Mutating a minibinder against a Vibrio AraC family regulator

The target was an AraC family transcriptional regulator from an unclassified Vibrio, possibly a single domain of it. Its site combined a helical face with neighbouring loops and strands.

Target sequence: METQLFKPSALAYKRVTGPYGENYELPCEQLYQWSEEKGVADSQWIFVYRDDPQVTSPQDCRTDICLLVPDDTEITGIVSKAHFDGGRYAFIRKVINDKSEYPLMWQQLLREAGKQFEWDDDRTCVCFELYHSYDMETHIADVSFCIAVK

Starting binder, 93 residues: MRRPLFDLGPEEYEARAREIKAQFLAIVREARREGWPPREVSARARAVLREAGVRLNPLFVGYFFIDPLTGEALEDGVEDFLAVLRNQYRRRQ

Predicted complex (target, then binder):
Amino acid sequence: METQLFKPSALAYKRVTGPYGENYELPCEQLYQWSEEKGVADSQWIFVYRDDPQVTSPQDCRTDICLLVPDDTEITGIVSKAHFDGGRYAFIRKVINDKSEYPLMWQQLLREAGKQFEWDDDRTCVCFELYHSYDMETHIADVSFCIAVK
Amino acid sequence: MRRPLFDLGPEEYEARAREIKAQFLAIVREARREGWPPREVSARARAVLREAGVRLNPLFVGYFFIDPLTGEALEDGVEDFLAVLRNQYRRRQ
Repeated sequence: METQLFKPSALAYKRVTGPYGENYELPCEQLYQWSEEKGVADSQWIFVYRDDPQVTSPQDCRTDICLLVPDDTEITGIVSKAHFDGGRYAFIRKVINDKSEYPLMWQQLLREAGKQFEWDDDRTCVCFELYHSYDMETHIADVSFCIAVK
Repeated sequence: MRRPLFDLGPEEYEARAREIKAQFLAIVREARREGWPPREVSARARAVLREAGVRLNPLFVGYFFIDPLTGEALEDGVEDFLAVLRNQYRRRQ
């Protein structure tokens, strides 16, 4: 299983509270427009899922839609600021053609990574989806499914 | 109070891991027989880990015991989870 080392950075993000996969359109558009205004439109996008949907009610689930931005980026206006610790992540990258593939990729990642690496639960972003591309009309996406490892 | 699973020596670890495997299998089989929802399966599996002193990120437990598309309890996920526990144990030694 492949690993990647990420540099520490600032996080610029919008939080969506509610069922995973829903109501992401407006926050994504707002974050995109903000990124152009700040000159960081080339930044990496990650989606951080903060809650276990099997024990958290759907309406209480939190998704942080994030850009990994340079540390000196002024984060003001309608976006929130946090810190990305960086570090080593195990990952699987796949072009996703259907929404049903997402939970299968998470299952595969967690089962494989858990047998090979020691998980690192001390990171601010323990697991996330990194989007290399996303087609807004077809919803086809090139995604890395990432989990923090030591 | 029992010693945490990952603090045990190798022989004690293997004995306790067999007990934990039997507990997970019992949960999965009862869940399939009774039609338990995913939350109930996850809660019972977490209780087994809590009693064993295992601290795992709670976001991950359900992906071993529950089919993410159907919600059905997965018996083959038990072996995978035991393999994960063994790897985590070995890395902490």

On the target, Trp106, Leu110, Trp119, Val126 and Ile147 offered nonpolar surface, Asp51, Asp52 and Asp121 negative charge, and Arg111 and Lys115 positive charge. All structures and changes in binding were computed, not measured. Each variant was compared with the parent sequence, the best design up to that point. Mutations always refer to the binder.

The first variant combined Arg46→Thr, removing a helix 2 salt bridge to target Asp52, with Asn57→Leu, at a loop position that grazed target Asp121 and Val126. Scoring suggested essentially unchanged binding, so the parent stayed. Thr46 made no steady contact, while Leu57 settled against Asp121 and Val126, perhaps offsetting the loss.

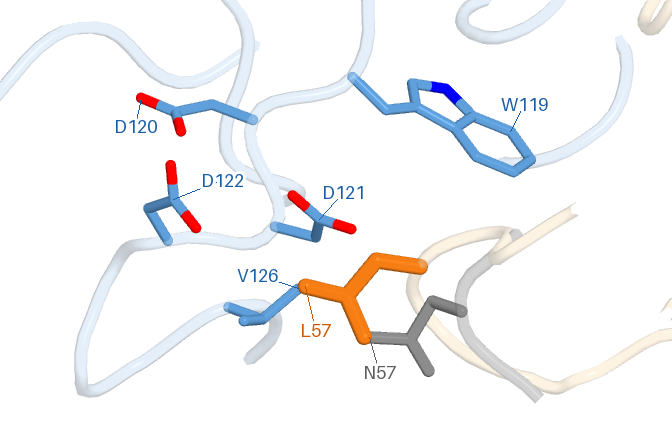
Asn57→Leu near target Asp121 and Val126, with the old side chain gray, the new one orange and target residues blue. Only one of the repeated predictions is pictured each time, with dashes for its possible hydrogen bonds; a bond that most other predictions lack is treated as absent in the text.

Asn87→Gln and Arg91→Leu changed helix 4, where Asn87 hydrogen-bonded to the target backbone at Gly114 and Phe117, and Arg91 at Gln116. Relative to the parent, the pair weakened the predicted association. Both new residues touched the target, but those bonds vanished. Glutamine was probably too long for them, and leucine's side chain cannot donate any.

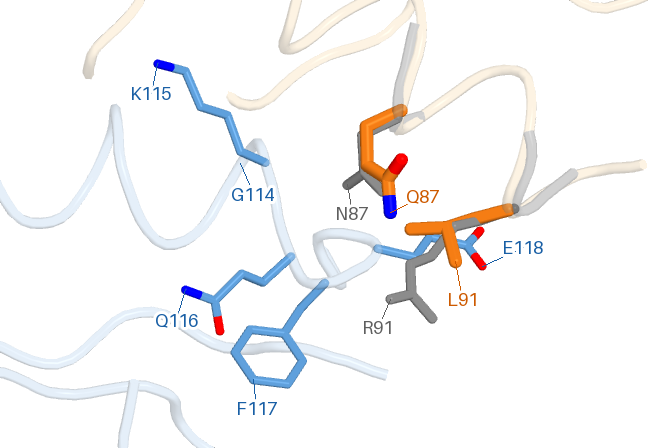
Asn87→Gln and Arg91→Leu beside target Gly114 to Glu118.

Next came Arg39→Leu, Leu59→His and Pro68→Trp. The old residues touched target Gln54 and Val55, Asp51 and Asp52, and Pro103 and Gln107, respectively. This sequence was predicted to bind more loosely. His59 gained a hydrogen bond to the backbone of target Tyr49, but Leu39 lost Val55 and Trp68 lost Gln107, which may have mattered more.

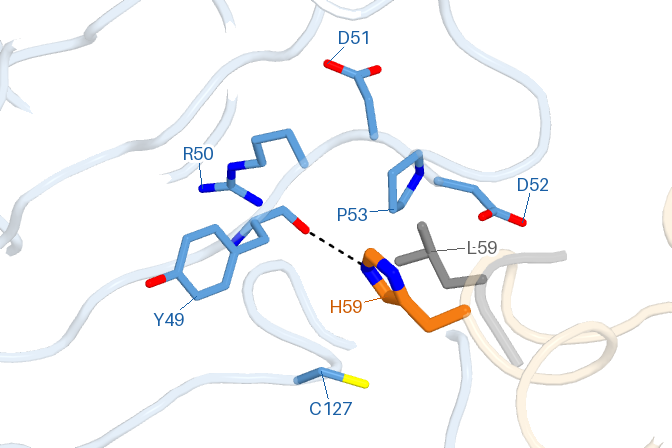
Leu59→His near target Tyr49, Asp51 and Cys127.

Phe60→Val, Tyr63→Arg and Val84→Thr altered the nonpolar centre. Phe60 lay against target Leu110, Trp119, Val126 and Ile147, Tyr63 against Pro103, Trp106, Gln107 and Leu110, and Val84 against Gly114 and Trp119. With these mutations, the complex was expected to form far less readily. Val60 kept only Trp119, Thr84 only Gly114, and Arg63 left Pro103 and Trp106. Its new salt bridge to target Asp52 apparently could not repay the lost packing.

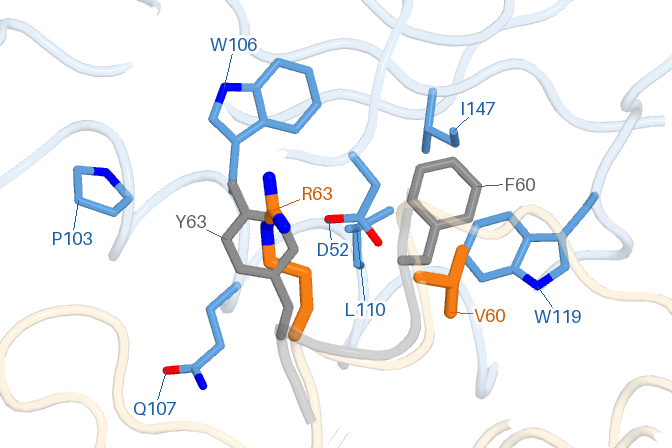
Tyr63→Arg and Phe60→Val among target Asp52, Trp106, Leu110 and Trp119.

Arg39→Gln, Pro68→Met and Asn87→Thr revisited the residues touching target Gln54, Pro103 and the Gly114 backbone, respectively. Making these mutations lowered predicted binding. Gln39 only brushed Gln54, Met68 had no stable partner, and Thr87 traded asparagine's backbone bonds for one to target Lys115. Any of these could have contributed.

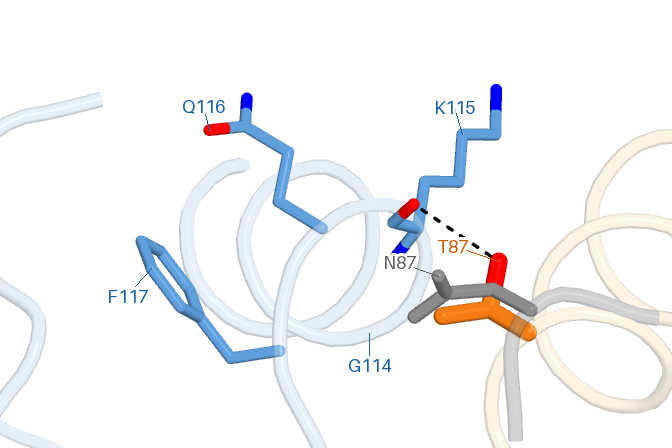
Asn87→Thr beside target Gly114 to Phe117.

Asn57→Arg and Leu59→Trp enlarged loop residues lying near target Asp121 and against Asp51 and Asp52, respectively. Scoring suggested about the same binding, and the parent was retained. Arg57 formed a salt bridge with Asp121 and Trp59 reached target Cys127, but binder Leu56 lost target Trp119, so gains and losses may have cancelled.

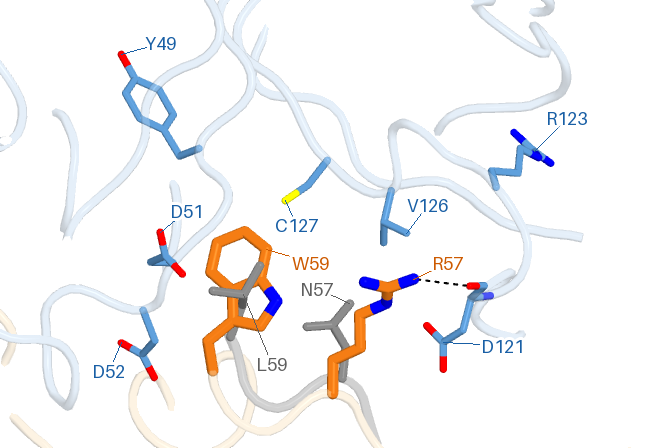
Leu59→Trp and Asn57→Arg near target Asp52, Asp121 and Cys127.

Gly62→Ser added a side chain in helix 3, where glycine had only skimmed target Gln54. It strengthened the predicted association and became part of the parent sequence. Ser62 rested against Gln54 and hydrogen-bonded to target Asp52. Its small hydroxyl probably supplied a partner for the carboxylate without crowding it.

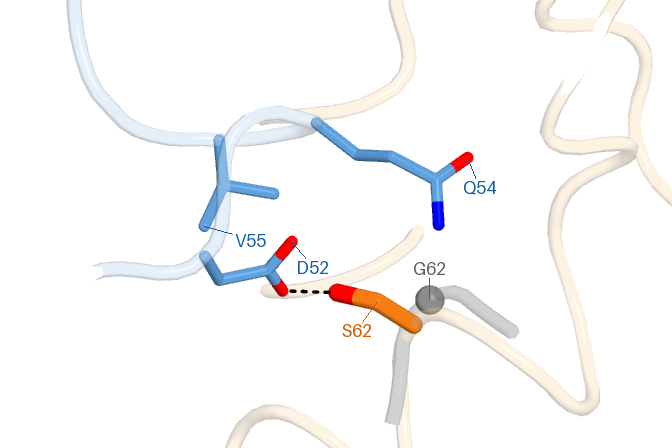
Gly62→Ser near target Asp52, Gln54 and Val55.

Leu56→Phe, Asn57→Arg and Leu59→Ile changed loop residues facing target Trp119, Asp121 and Asp52, respectively. The sequence containing them was predicted to bind more tightly, and all three were carried forward. Phe56 kept Trp119, Arg57 formed a salt bridge with Asp121, and the Ile59 backbone hydrogen-bonded to Asp52. Binder Phe64 also reached Trp119. Since Arg57 had brought no net gain alongside Trp59, the benefit seemed to depend on its neighbours.

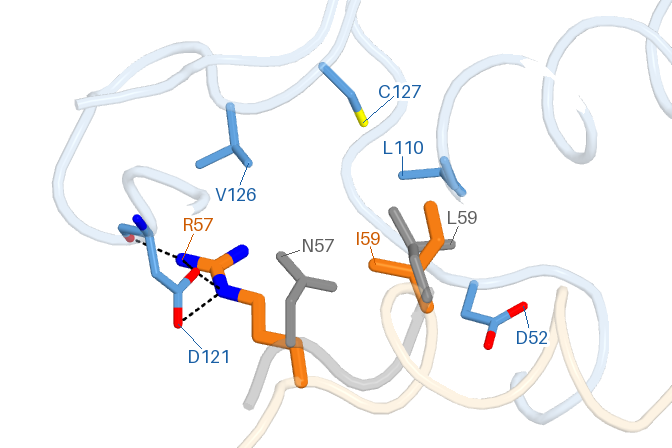
Leu59→Ile and Asn57→Arg near target Asp52, Asp121 and Val126.

Arg57→Asn removed that salt bridge, while Tyr63→Ile replaced the ring lying against target Trp106, Gln107 and Leu110. The modelled complex formed far less readily. Asn57 hardly reached target Asp121, and Ile63 lost Trp106. As with Arg63, losing the aromatic ring was a plausible cause, though neither mutation was tested alone.

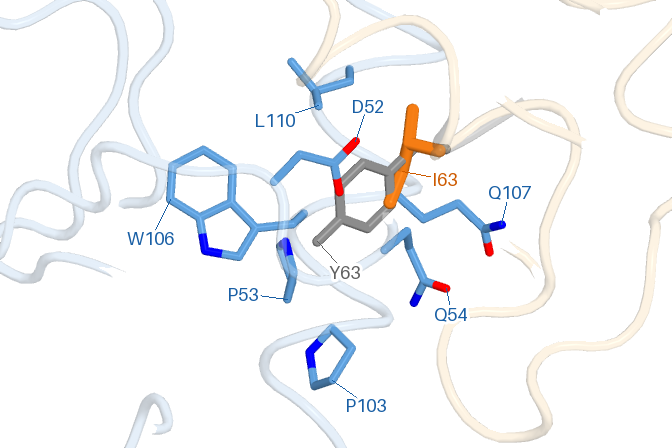
Tyr63→Ile near target Trp106, Gln107 and Leu110.

Phe60→Leu shrank a residue spanning target Leu110, Trp119, Asp121, Val126 and Ile147. It came with Ala83→Pro, beside target Lys115, and Arg91→His, at the bond to the Gln116 backbone. Predicted binding went down. Leu60 retained only Trp119 and His91 lost the bond. Pro83 still touched Lys115, but proline may have strained helix 4.

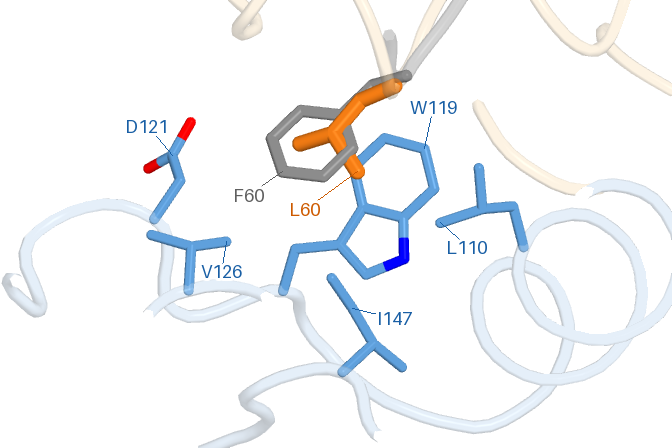
Phe60→Leu among target Leu110, Trp119, Val126 and Ile147.

Arg46→Tyr changed a residue that by now had no steady target contact. Scoring suggested poorer binding. Tyr46 found no partner either, so its own contacts did not explain the result, although elsewhere binder Arg57 lost its salt bridge to target Asp121.

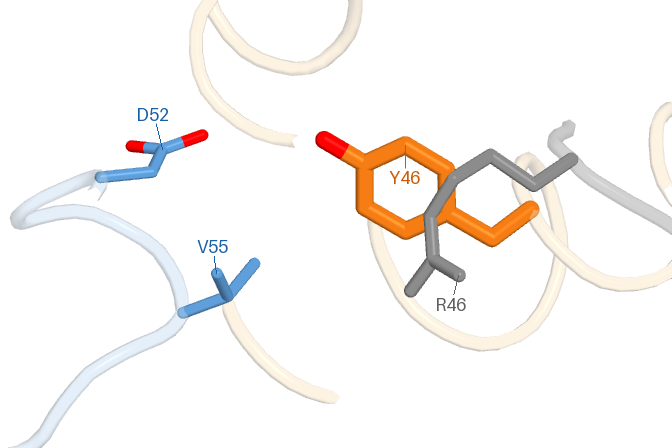
Arg46→Tyr near target Asp52 and Val55.

Phe64→Leu replaced a helix 3 ring touching target Leu110, Arg111 and Trp119. Relative to the parent, it weakened the predicted association. Leu64 reached only Arg111, suggesting that a broad ring was needed to span this patch.

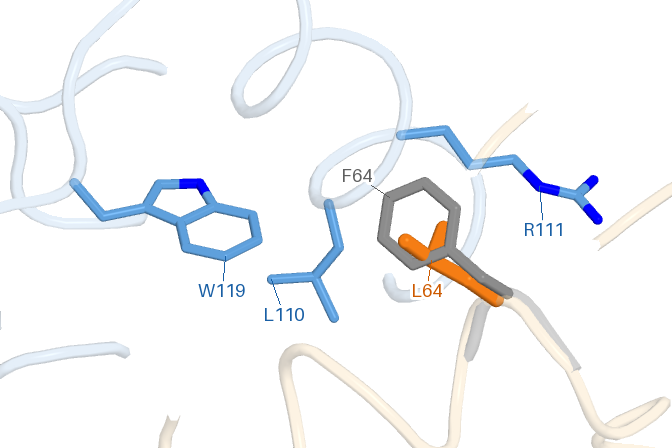
Phe64→Leu beside target Leu110, Arg111 and Trp119.

Arg46→Tyr was then paired with Pro58→Asn. Arg46 lacked a steady partner, and binder Pro58 only grazed target Asp52 and Val55. This sequence was predicted to bind more tightly and became the parent. Tyr46 now hydrogen-bonded to Asp52, and Asn58 to target Asp121. The loop rearranged: Arg57 lost its salt bridge, Ile59 moved onto target Trp119, Val126 and Ile147, and Phe60 lay along target Tyr49 to Pro53. Because Tyr46 alone had been unfavorable, replacing the rigid proline probably enabled this arrangement.

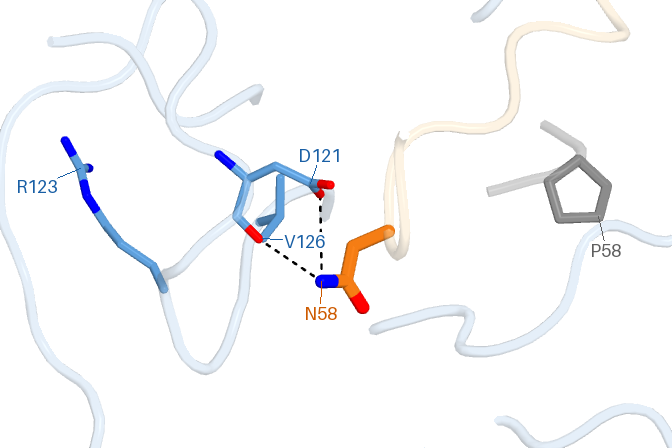
Pro58→Asn near target Asp121, Arg123 and Val126, with the old binder overlaid on the new pose.

Ile59→Arg put a charge into that nonpolar patch. It came with Tyr63→Trp, against target Trp106 and Leu110, and Ile66→Gln, beside target Gln54. The complex was expected to form far less readily. Trp63 preserved tyrosine's contacts and the Gln66 backbone bonded to target Gln107, but Arg59 abandoned the patch for Asp52, making it the likeliest cause.

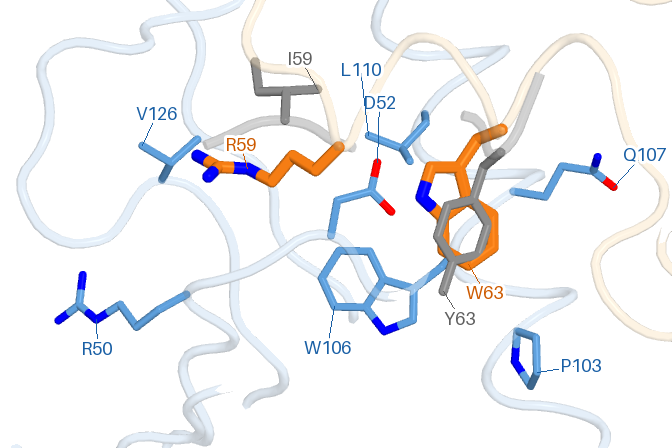
Tyr63→Trp and Ile59→Arg near target Asp52, Trp106, Leu110 and Val126.

Phe60→Leu and Asn87→Gln changed the ring along target Tyr49 to Pro53 and the residue bonded to the Gly114 and Phe117 backbone. Predicted binding fell sharply. Leu60 kept only target Asp52, Gln87 bonded to the Gln116 backbone instead, and binder Asn58 lost its bonds to Asp121. Both substitutions had appeared in earlier setbacks, suggesting a poor fit in size.

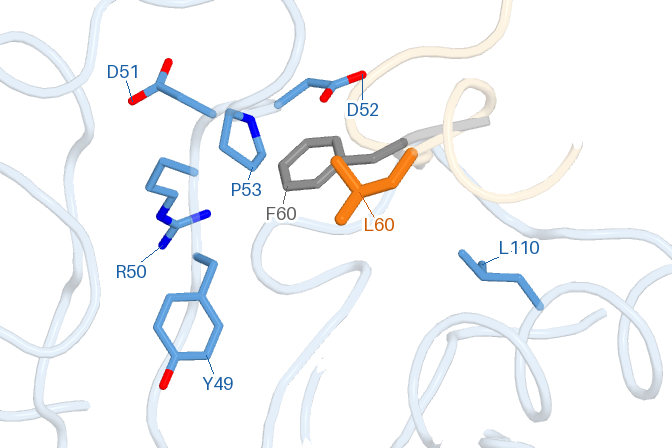
Phe60→Leu beside target Tyr49 to Pro53.

Val84→Asn replaced a contact with target Gly114 and Trp119, while Asn87→Ala removed the amide bonded to the target backbone. Scoring suggested much poorer binding. Asn84 made new backbone bonds but left Trp119, and Ala87 merely touched target Lys115. Moving the amide apparently could not replace the original pairing of packing and hydrogen bonds.

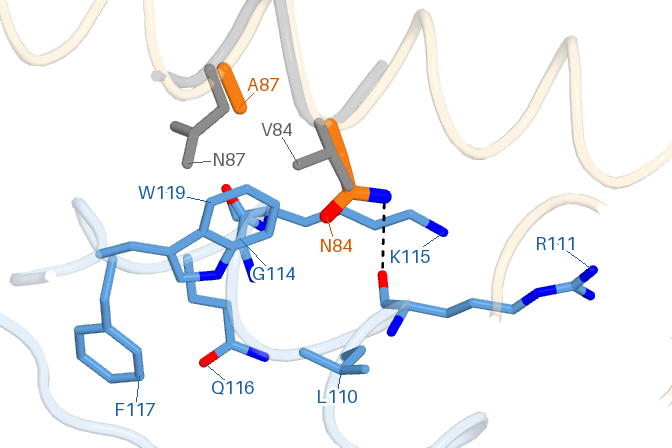
Val84→Asn and Asn87→Ala near target Gly114, Lys115, Phe117 and Trp119.

Arg55→Asp reversed the charge of a loop residue only just touching target Asp121. It left the predicted association about the same and was not kept. Asp55 remained equally peripheral. Binder Asn58 lost its bonds to Asp121 here too, suggesting that they were not essential.

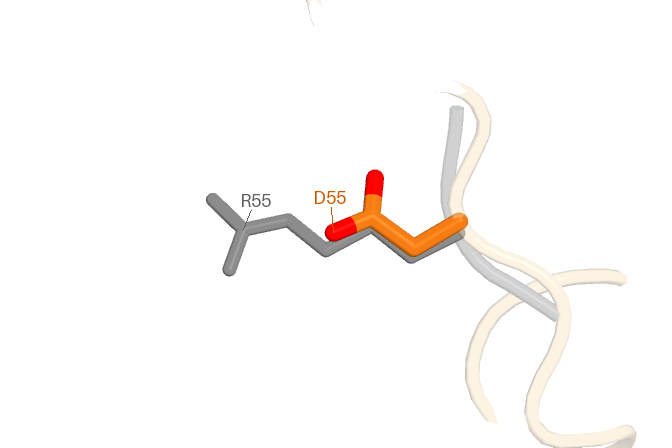
Arg55→Asp, with no target residue close enough to be drawn.

The best design carried Arg46→Tyr, Leu56→Phe, Asn57→Arg, Pro58→Asn, Leu59→Ile and Gly62→Ser. It was predicted to bind far better than the start, with a confidently modelled interface.

Final sequence: MRRPLFDLGPEEYEARAREIKAQFLAIVREARREGWPPREVSARAYAVLREAGVRFRNIFVSYFFIDPLTGEALEDGVEDFLAVLRNQYRRRQ

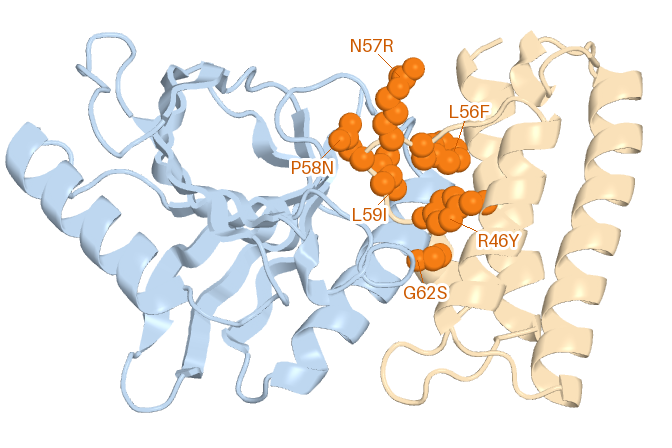
The whole final complex, with the target pale blue, the binder pale orange and side chains that differ from the start as orange spheres.

For this target, the predictions favored a nonpolar centre: binder Phe56, Ile59, Phe64 and Val84 around target Trp119, an aromatic residue at 63 against target Trp106 and Leu110, and Phe60 along the stretch from target Tyr49 to Pro53. Around it, they favored well-placed hydrogen bonds: binder Ser62 to target Asp52, joined by Tyr46 when Asn58 was present, and Asn87 and Arg91 to the target backbone from Gly114 to Phe117. Only Ser62 and Phe64 were supported by single mutations, so the rest was inferred from combinations. The predictions argued against shrinking the binder's aromatic residues, putting charged or polar groups on the nonpolar patch, replacing Asn87, or trading broad packing for a salt bridge.